# Designing an antibody against a bacterial CRM domain

The surface this antibody covers runs along a helix bearing arginines, a glutamine and a leucine, then into a loop that offers a glutamate and a histidine. A second helix and the C-terminal tail border the patch. It belongs to a CRM domain-containing protein from Deltaproteobacteria.

Target sequence: MSIERAHVGLVQRLSPNLTGRQRRQLRGLAHELHAVVTIGHSGVTTGVIGSLHDALAAHELVKVKFLDTCEEDLSEAAALITQRTSSSLVQKIGHVLVIYRPDPDEPKLQLVSPK

Starting antibody Fv: VH: QVQLQQSDAELVKPGASVKISCKASGYTFLYEPMHWAKQKPEQGLEWIGYIYPGDGETKYNEKFKGKATLTADKSSSTAYMQLNSLTSEDSAVYFCKRFILDHWGQGTTLTVSS VL: DIQMTQSPASLSVSVGETVTITCRASENVEDYLAWYQQKQGKSPQLLVYAADILADGVPSRFSGSGSGTQYSLKINSLQSEDFGSYYCQHSKDVPYTFGGGTRLEIK

In silico complex, binder last:
Amino acid sequence: MSIERAHVGLVQRLSPNLTGRQRRQLRGLAHELHAVVTIGHSGVTTGVIGSLHDALAAHELVKVKFLDTCEEDLSEAAALITQRTSSSLVQKIGHVLVIYRPDPDEPKLQLVSPK
Amino acid sequence: QVQLQQSDAELVKPGASVKISCKASGYTFLYEPMHWAKQKPEQGLEWIGYIYPGDGETKYNEKFKGKATLTADKSSSTAYMQLNSLTSEDSAVYFCKRFILDHWGQGTTLTVSS
Amino acid sequence: DIQMTQSPASLSVSVGETVTITCRASENVEDYLAWYQQKQGKSPQLLVYAADILADGVPSRFSGSGSGTQYSLKINSLQSEDFGSYYCQHSKDVPYTFGGGTRLEIK
């Protein structure tokens, strides 16, 4: 992978800042979703980040569950995950994160206009 | 494009069982719950329950526990609702629908007649 | 169970008027609230979700509002195609109960 393609990929994967209205929209859509990635004792590993990339590419809106055996601070884990996956944090509640990353070419979810 | 195609109308006798199908296409069937609702003629909507096809989890309105059984077939992207011990109170139109989204099946009319 | 009390049960109004339909939840539903339109003989169609997010393709004369236990659907400048039945539904906790419905008739 060339440096130029990697750079373009990172720039293109920077998600827009979500407005409060967009965050509520995505929270509503995610409410009944099940976690597709579970994080346990080993925490946010390179393997977890890879799994999150795959889930975000497939679904754009992803729920992540932290098991009780994971002692990582959820806020720090959220920051790491969103940074490493170029995703936006939609919701952090209990042991669950909801993250969002639209497909750069053909988004599946139509966000409400910023206001 | 999303489609939810339900099975044809049914005319059955009291005491029988029926299995209504809902075939999904145009979206990722395994990653969203499929909901079912009941509507009697000239009346409102009642939520029956959902099934999450990916892991088979079901949730039911307590009113319909024992009456309705929800299942899903991953390979055919089809959800099913079985209704048991039918009475005239079960005569209604039954809908499948995606989560909160804008896609509902066309409805399946069930008539329970002696 | 969370009860949804929807009002009014019916309305007769003229084209061009503004209509407001309300739903009161017996408990806080945290904006997990949707509005549907159902024309006679058809499946319901989503108008609003998450209390105030308009579904794709829904005309801007429709709007949702509210929070907590009190929610409203507003239709500005009513059109002849807007007649039918309207339902709210919460999705906070199972069972996801519907409101009793509002039949909107055009004078």

Every structure here is a prediction, and effects on binding are computed from the modelled interfaces, not measured. Antibody residues carry H: for the heavy chain or L: for the light chain, while target residues have no prefix. Numbering is sequential along each chain. Each trial alters the working design, the best so far, and is compared with it.

## CDR-L3 and the loop glutamate

What happens when L:tyrosine 96, in CDR-L3, is swapped to lysine? The modelled interaction gets stronger, and the swap enters the working design. The tyrosine lies against Glu32 and hydrogen-bonds to it, whereas the lysine forms a salt bridge. A positive charge probably suits this carboxylate better than a neutral hydroxyl does.

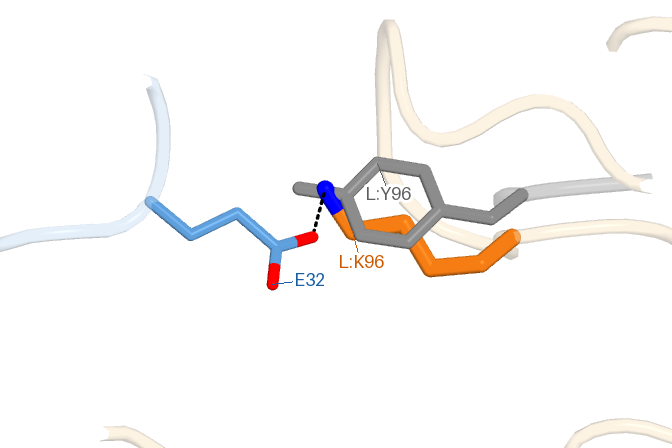
L:tyrosine 96 to lysine beside Glu32, with the old side chain gray, the new one orange and the target blue. Only one of the repeated predictions is pictured each time, with dashes for its possible hydrogen bonds; the discussion ignores those that don't recur across predictions.

## The heavy chain around His34 and His59

How does the design fare with H:tyrosine 31 to histidine in CDR-H1 and H:glutamate 57 to tyrosine in CDR-H2? It underperforms badly in silico, and both swaps are dropped. H:His31 still touches His59, but trades Val36 for Leu33 and a hydrogen bond to the Leu61 backbone. H:Tyr57 rests on His34 without the glutamate's hydrogen bond. Either change could be responsible.

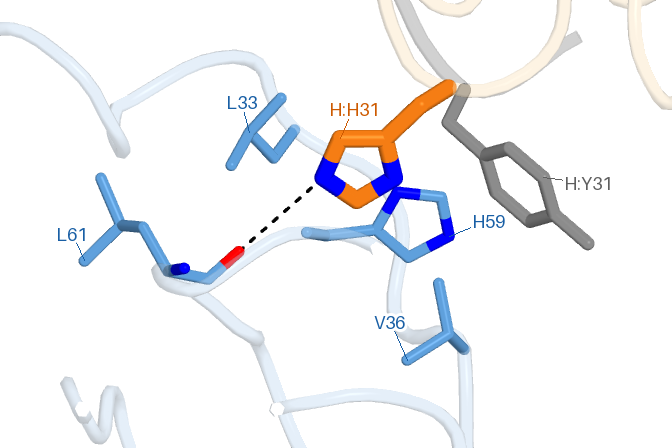
H:tyrosine 31 to histidine, with Leu33, Val36, His59 and Leu61.

What about H:tyrosine 31 to serine, together with L:serine 91 to histidine in CDR-L3? The pair is predicted to be tolerated, with no gain, so the working design stands. The small serine gives up the ring's packing against Val36 and His59, only grazing Leu33 and His59. L:His91 keeps its backbone hydrogen bond to the target's His31 and adds contact with Glu32. That gain may offset the loss, or both may matter little.

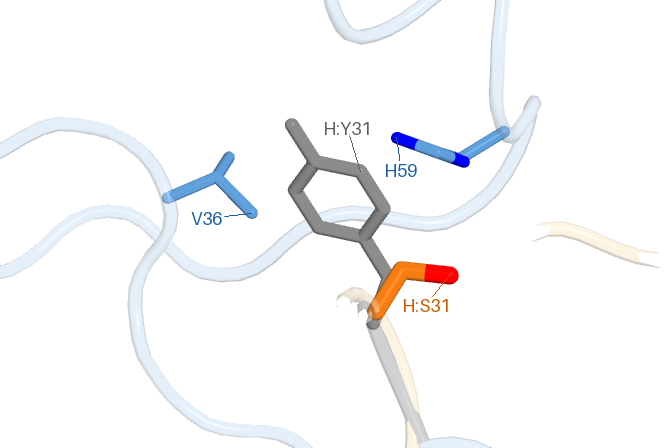
H:tyrosine 31 to serine, with Val36 and His59.

Does anything change with H:tyrosine 31 to isoleucine and H:glutamate 57 to glutamine? The modelled interaction gets weaker, and neither is kept. Both positions retain their partners: isoleucine meets Val36 and His59, and glutamine hydrogen-bonds to His34. Nearby, however, H:Tyr52 leaves Leu33 and moves its hydrogen bond from the backbone of His34 to that of Glu32. The lost charge or the altered shape may matter, but the contacts do not settle it.

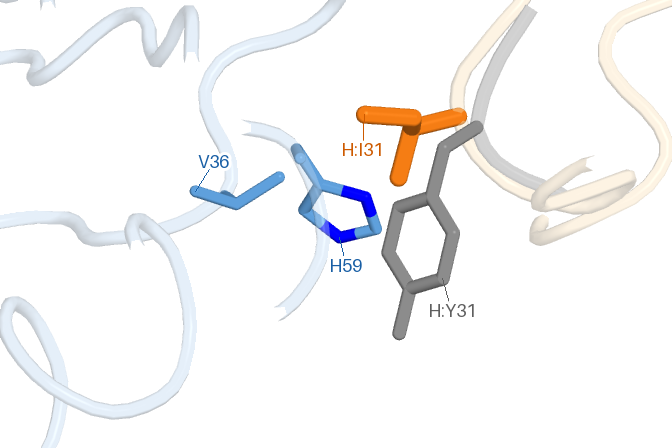
H:tyrosine 31 to isoleucine, with Val36 and His59.

Where does H:leucine 30 to isoleucine, in CDR-H1, lead? The design performs about the same in silico, and leucine stays. Neither isomer holds a steady contact with the target. Its neighbours adjust without evident benefit: H:Thr28 exchanges contact with His59 for a hydrogen bond to the Ala58 backbone, and H:Tyr31 reaches Ala55 and Ala58.

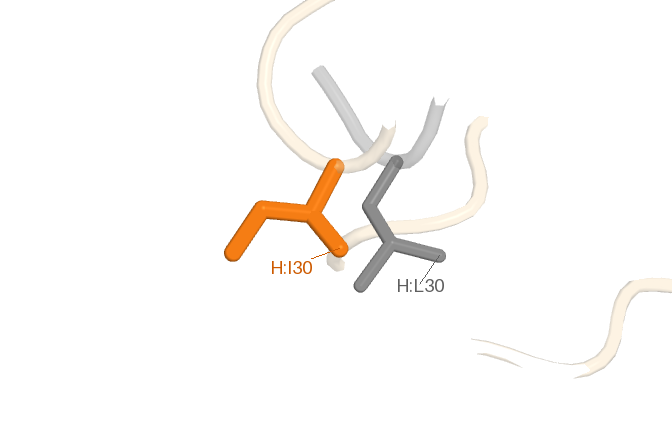
H:leucine 30 to isoleucine, with no target residue near enough to draw.

What follows from H:tyrosine 31 to tryptophan combined with H:tyrosine 52 to valine in CDR-H2? This trial is predicted to be damaging and is set aside. Tryptophan covers Val36 and His59 as tyrosine does, and L:Ser91 gains contact with Glu32. Valine still touches His34, but loses Leu33 and the hydrogen bond to the His34 backbone. A short side chain without a hydroxyl is a plausible cause, though the swaps are not separated.

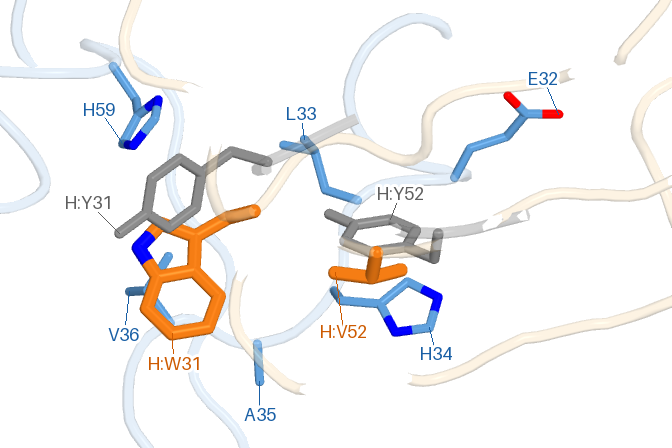
H:tyrosine 31 to tryptophan and H:tyrosine 52 to valine, with Glu32 through Val36 and His59.

## Where the helix meets the loop

How is binding affected by H:tyrosine 52 to lysine plus L:tyrosine 32 to arginine in CDR-L1? The modelled interaction gets far weaker, so both tyrosines remain. In the working design, H:Tyr52 lies against Leu33 and His34, and L:Tyr32 against the target's His31. The variant cannot be placed reliably on the target, leaving its contacts unknown. Flexible cations may be poor substitutes for these rings, especially near an arginine-rich helix.

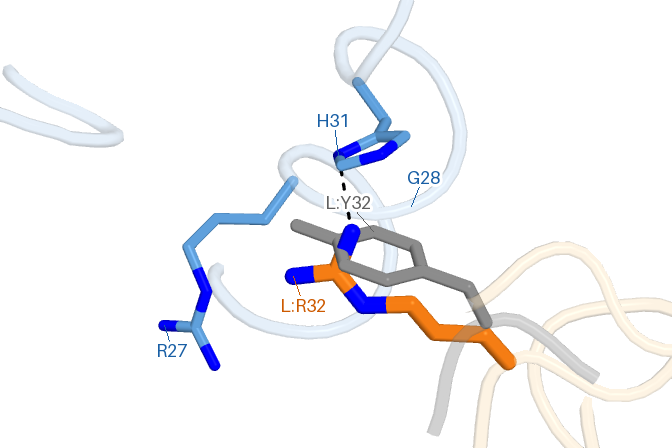
L:tyrosine 32 to arginine, with Arg27, Gly28 and His31.

And H:phenylalanine 29 to serine in CDR-H1, with H:glycine 54 to aspartate in CDR-H2? This variant outperforms the working design in silico and takes its place. Neither original residue has a steady target contact. Now H:Asp54 sits against His34 and hydrogen-bonds to it, a natural pairing of carboxylate and imidazole, while H:Ser29 brushes His59.

The surrounding contacts shift too. H:Tyr27 reaches His59 and Lys108, and H:Tyr31 makes a backbone-to-backbone hydrogen bond with His34. H:Thr28 and H:Tyr31 release His59, and H:Tyr52 releases Leu33. The benefit may come from the aspartate, the rearranged CDR-H1 or both.

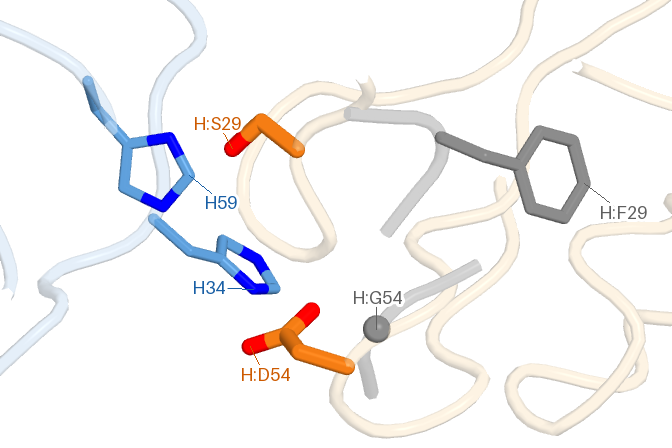
H:glycine 54 to aspartate and H:phenylalanine 29 to serine, with His34 and His59.

## The light-chain loops and the arginine-rich helix

What comes of L:valine 29 to isoleucine in CDR-L1 and L:valine 94 to glycine in CDR-L3? They are predicted to be tolerated, but bring no advantage and are not carried forward. Neither position engages the target steadily, before or after. L:Tyr32 gains a hydrogen bond to the target's His31, a reminder that an extra contact need not improve a design.

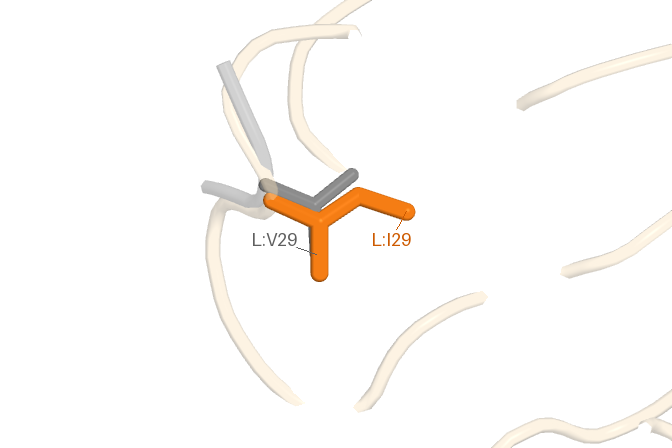
L:valine 29 to isoleucine, with no target residue within drawing range.

In CDR-L2, what is the effect of L:aspartate 52 to leucine with L:isoleucine 53 to aspartate? The combination is predicted to be severely damaging and is discarded. L:Asp52 forms salt bridges with Arg21 and Arg24, and its backbone hydrogen-bonds to Arg21, whereas leucine merely leans on Arg24. The new L:Asp53 bridges to Arg24 and still touches Gln25, but lacks the isoleucine's contacts with Arg21 and Val112. The loop's net charge is unchanged, which suggests that the placement of acid and hydrophobe is what matters.

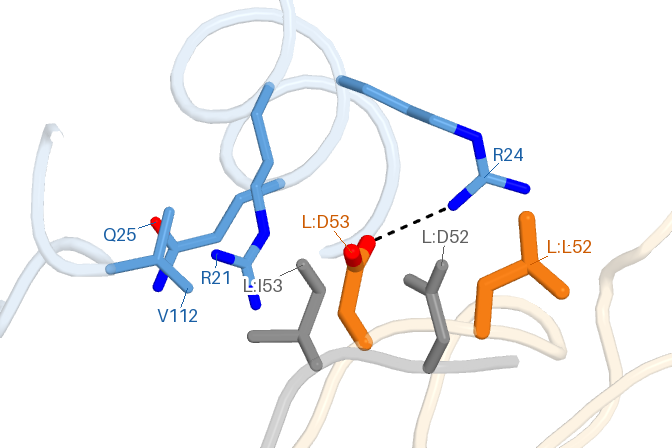
L:aspartate 52 to leucine and L:isoleucine 53 to aspartate, with Arg21, Arg24, Gln25 and Val112.

How does L:valine 29 to isoleucine behave alone? The modelled interaction is essentially unchanged, and valine is retained. The slightly longer side chain still finds no lasting contact with the target.

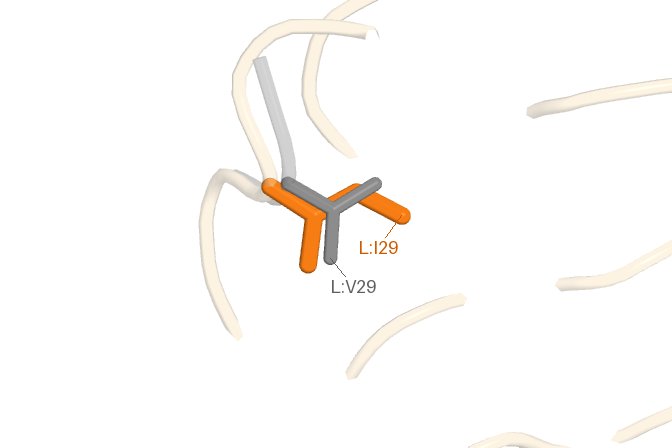
L:valine 29 to isoleucine on its own, with no target residue close enough to show.

## CDR-H1 and CDR-H2 along the target loop

What if H:serine 29 to phenylalanine, a reversion, accompanies H:tyrosine 31 to tryptophan? The variant underperforms by a wide margin in silico and is not adopted. Phenylalanine loses the serine's light touch on His59. Tryptophan keeps Val36 and the backbone bond to His34, but its packing moves from His34 to His59. H:Thr28 returns to His59, H:Tyr27 loses His59 and Lys108, and H:Glu57 no longer lies against His34. Partly undoing the CDR-H1 rearrangement may explain the drop, though neither swap can be blamed alone.

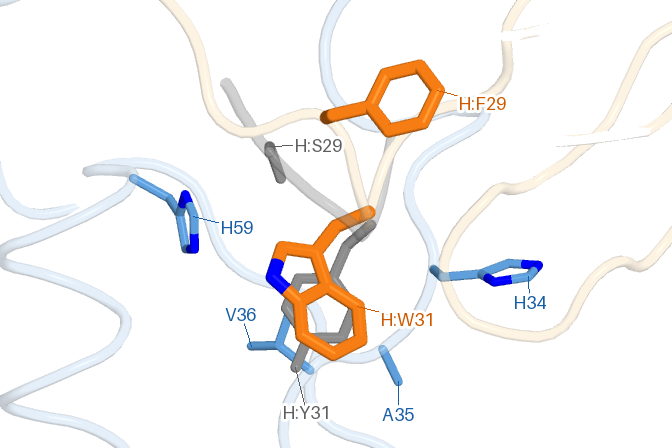
H:serine 29 to phenylalanine and H:tyrosine 31 to tryptophan, with His34, Ala35, Val36 and His59.

How do H:tyrosine 52 to asparagine and, in CDR-H3, H:leucine 101 to valine turn out? The modelled interaction becomes much weaker, and the working design stays as it is. By now H:Tyr52 spans Glu32 and His34 and hydrogen-bonds to the Glu32 backbone, while asparagine reaches only His34. Valine loses the leucine's faint contact with Lys108 and Leu109. H:Glu57 also lets go of His34, and H:Tyr27 stops resting on His59, so the disturbance appears to spread.

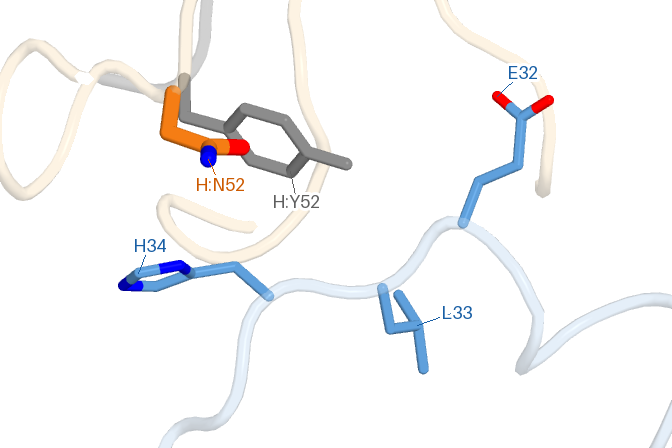
H:tyrosine 52 to asparagine, with Glu32, Leu33 and His34.

What does H:tyrosine 52 to serine do by itself? It is predicted to be highly damaging, so tyrosine is kept. Serine touches and hydrogen-bonds to His34 but loses Glu32. H:Phe99 shifts from Leu29 to Glu32, H:Asp54 loses its packing against His34, and H:Tyr31 regains His59. This trial isolates the position and suggests that a hydroxyl is not enough: the ring's reach and bulk seem necessary too.

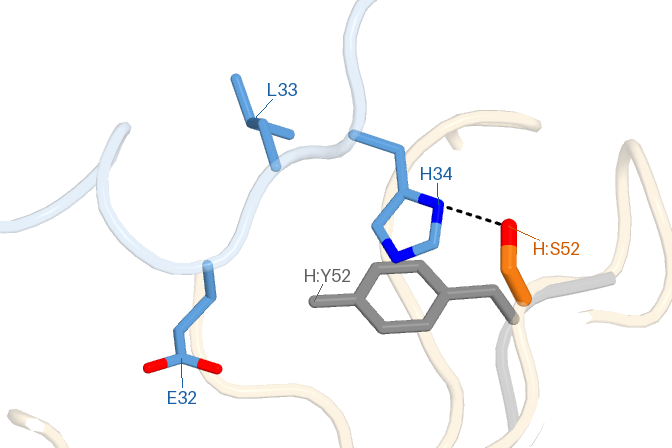
H:tyrosine 52 to serine, with Glu32, Leu33 and His34.

What results from H:tyrosine 31 to phenylalanine? The two designs are about level in silico, and the swap is not taken up. Phenylalanine preserves the backbone bond to His34 and the packing against His34 and Val36, and adds Ala35. The hydroxyl here appears dispensable.

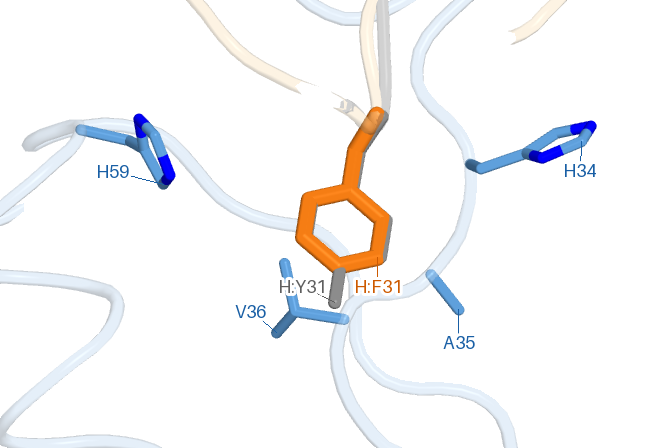
H:tyrosine 31 to phenylalanine, with His34, Ala35, Val36 and His59.

## CDR-L2 between helix and tail

How does the interface respond to L:isoleucine 53 to glutamine? The modelled interaction gets weaker, and isoleucine stays. Isoleucine fits among Arg21, Gln25 and Val112, but glutamine keeps only Gln25. Next door, L:Asp52 loses both its salt bridge and its backbone hydrogen bond to Arg21. The branched hydrophobe probably helps hold that arginine where the aspartate can reach it.

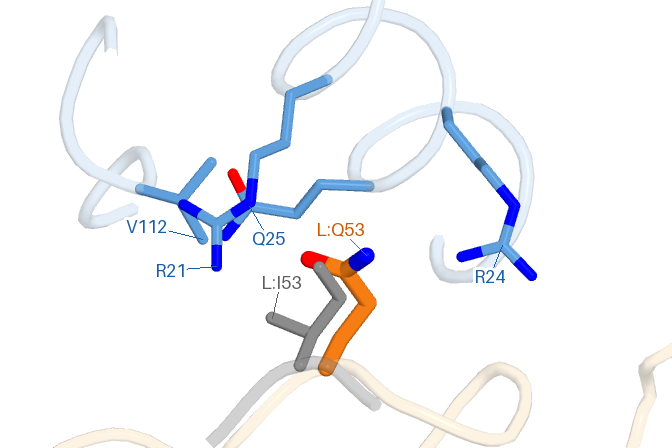
L:isoleucine 53 to glutamine, with Arg21, Arg24, Gln25 and Val112.

## The whole interface

The best design carries L:tyrosine 96 to lysine, H:phenylalanine 29 to serine and H:glycine 54 to aspartate. It far outperforms the starting antibody in silico, and its interface is predicted with confidence.

Final sequences: VH: QVQLQQSDAELVKPGASVKISCKASGYTSLYEPMHWAKQKPEQGLEWIGYIYPDDGETKYNEKFKGKATLTADKSSSTAYMQLNSLTSEDSAVYFCKRFILDHWGQGTTLTVSS VL: DIQMTQSPASLSVSVGETVTITCRASENVEDYLAWYQQKQGKSPQLLVYAADILADGVPSRFSGSGSGTQYSLKINSLQSEDFGSYYCQHSKDVPKTFGGGTRLEIK

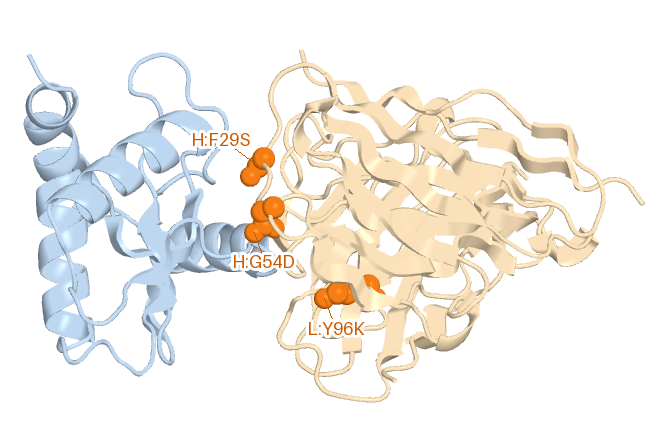
The final complex, with the target pale blue, the antibody pale orange and side chains that differ from the start as orange spheres.

Along the target loop, the predictions favor lysine at L:96 to pair with Glu32, which also hydrogen-bonds to H:His35. They favor tyrosine at H:52 spanning Glu32 and His34, with H:Asp54 and H:Glu57 as acidic hydrogen-bond partners for His34 and a small serine at H:29. Support for those last three comes only from paired swaps. At H:31, tyrosine and phenylalanine serve about equally.

Along the helix, the predictions favor an acid at L:52 facing Arg21 and Arg24, beside a branched hydrophobe at L:53 that reaches Val112. L:Tyr32 lies against His31, while H:Phe99, H:Ile100 and L:Tyr49, which no trial varies, cover Leu29.

The models argue against shrinking H:Tyr52, making L:53 polar, reversing the order of acid and hydrophobe in CDR-L2, or replacing H:Tyr52 and L:Tyr32 together with cations. Conservative swaps at positions without steady target contact, such as H:30 and L:29, are predicted to offer little.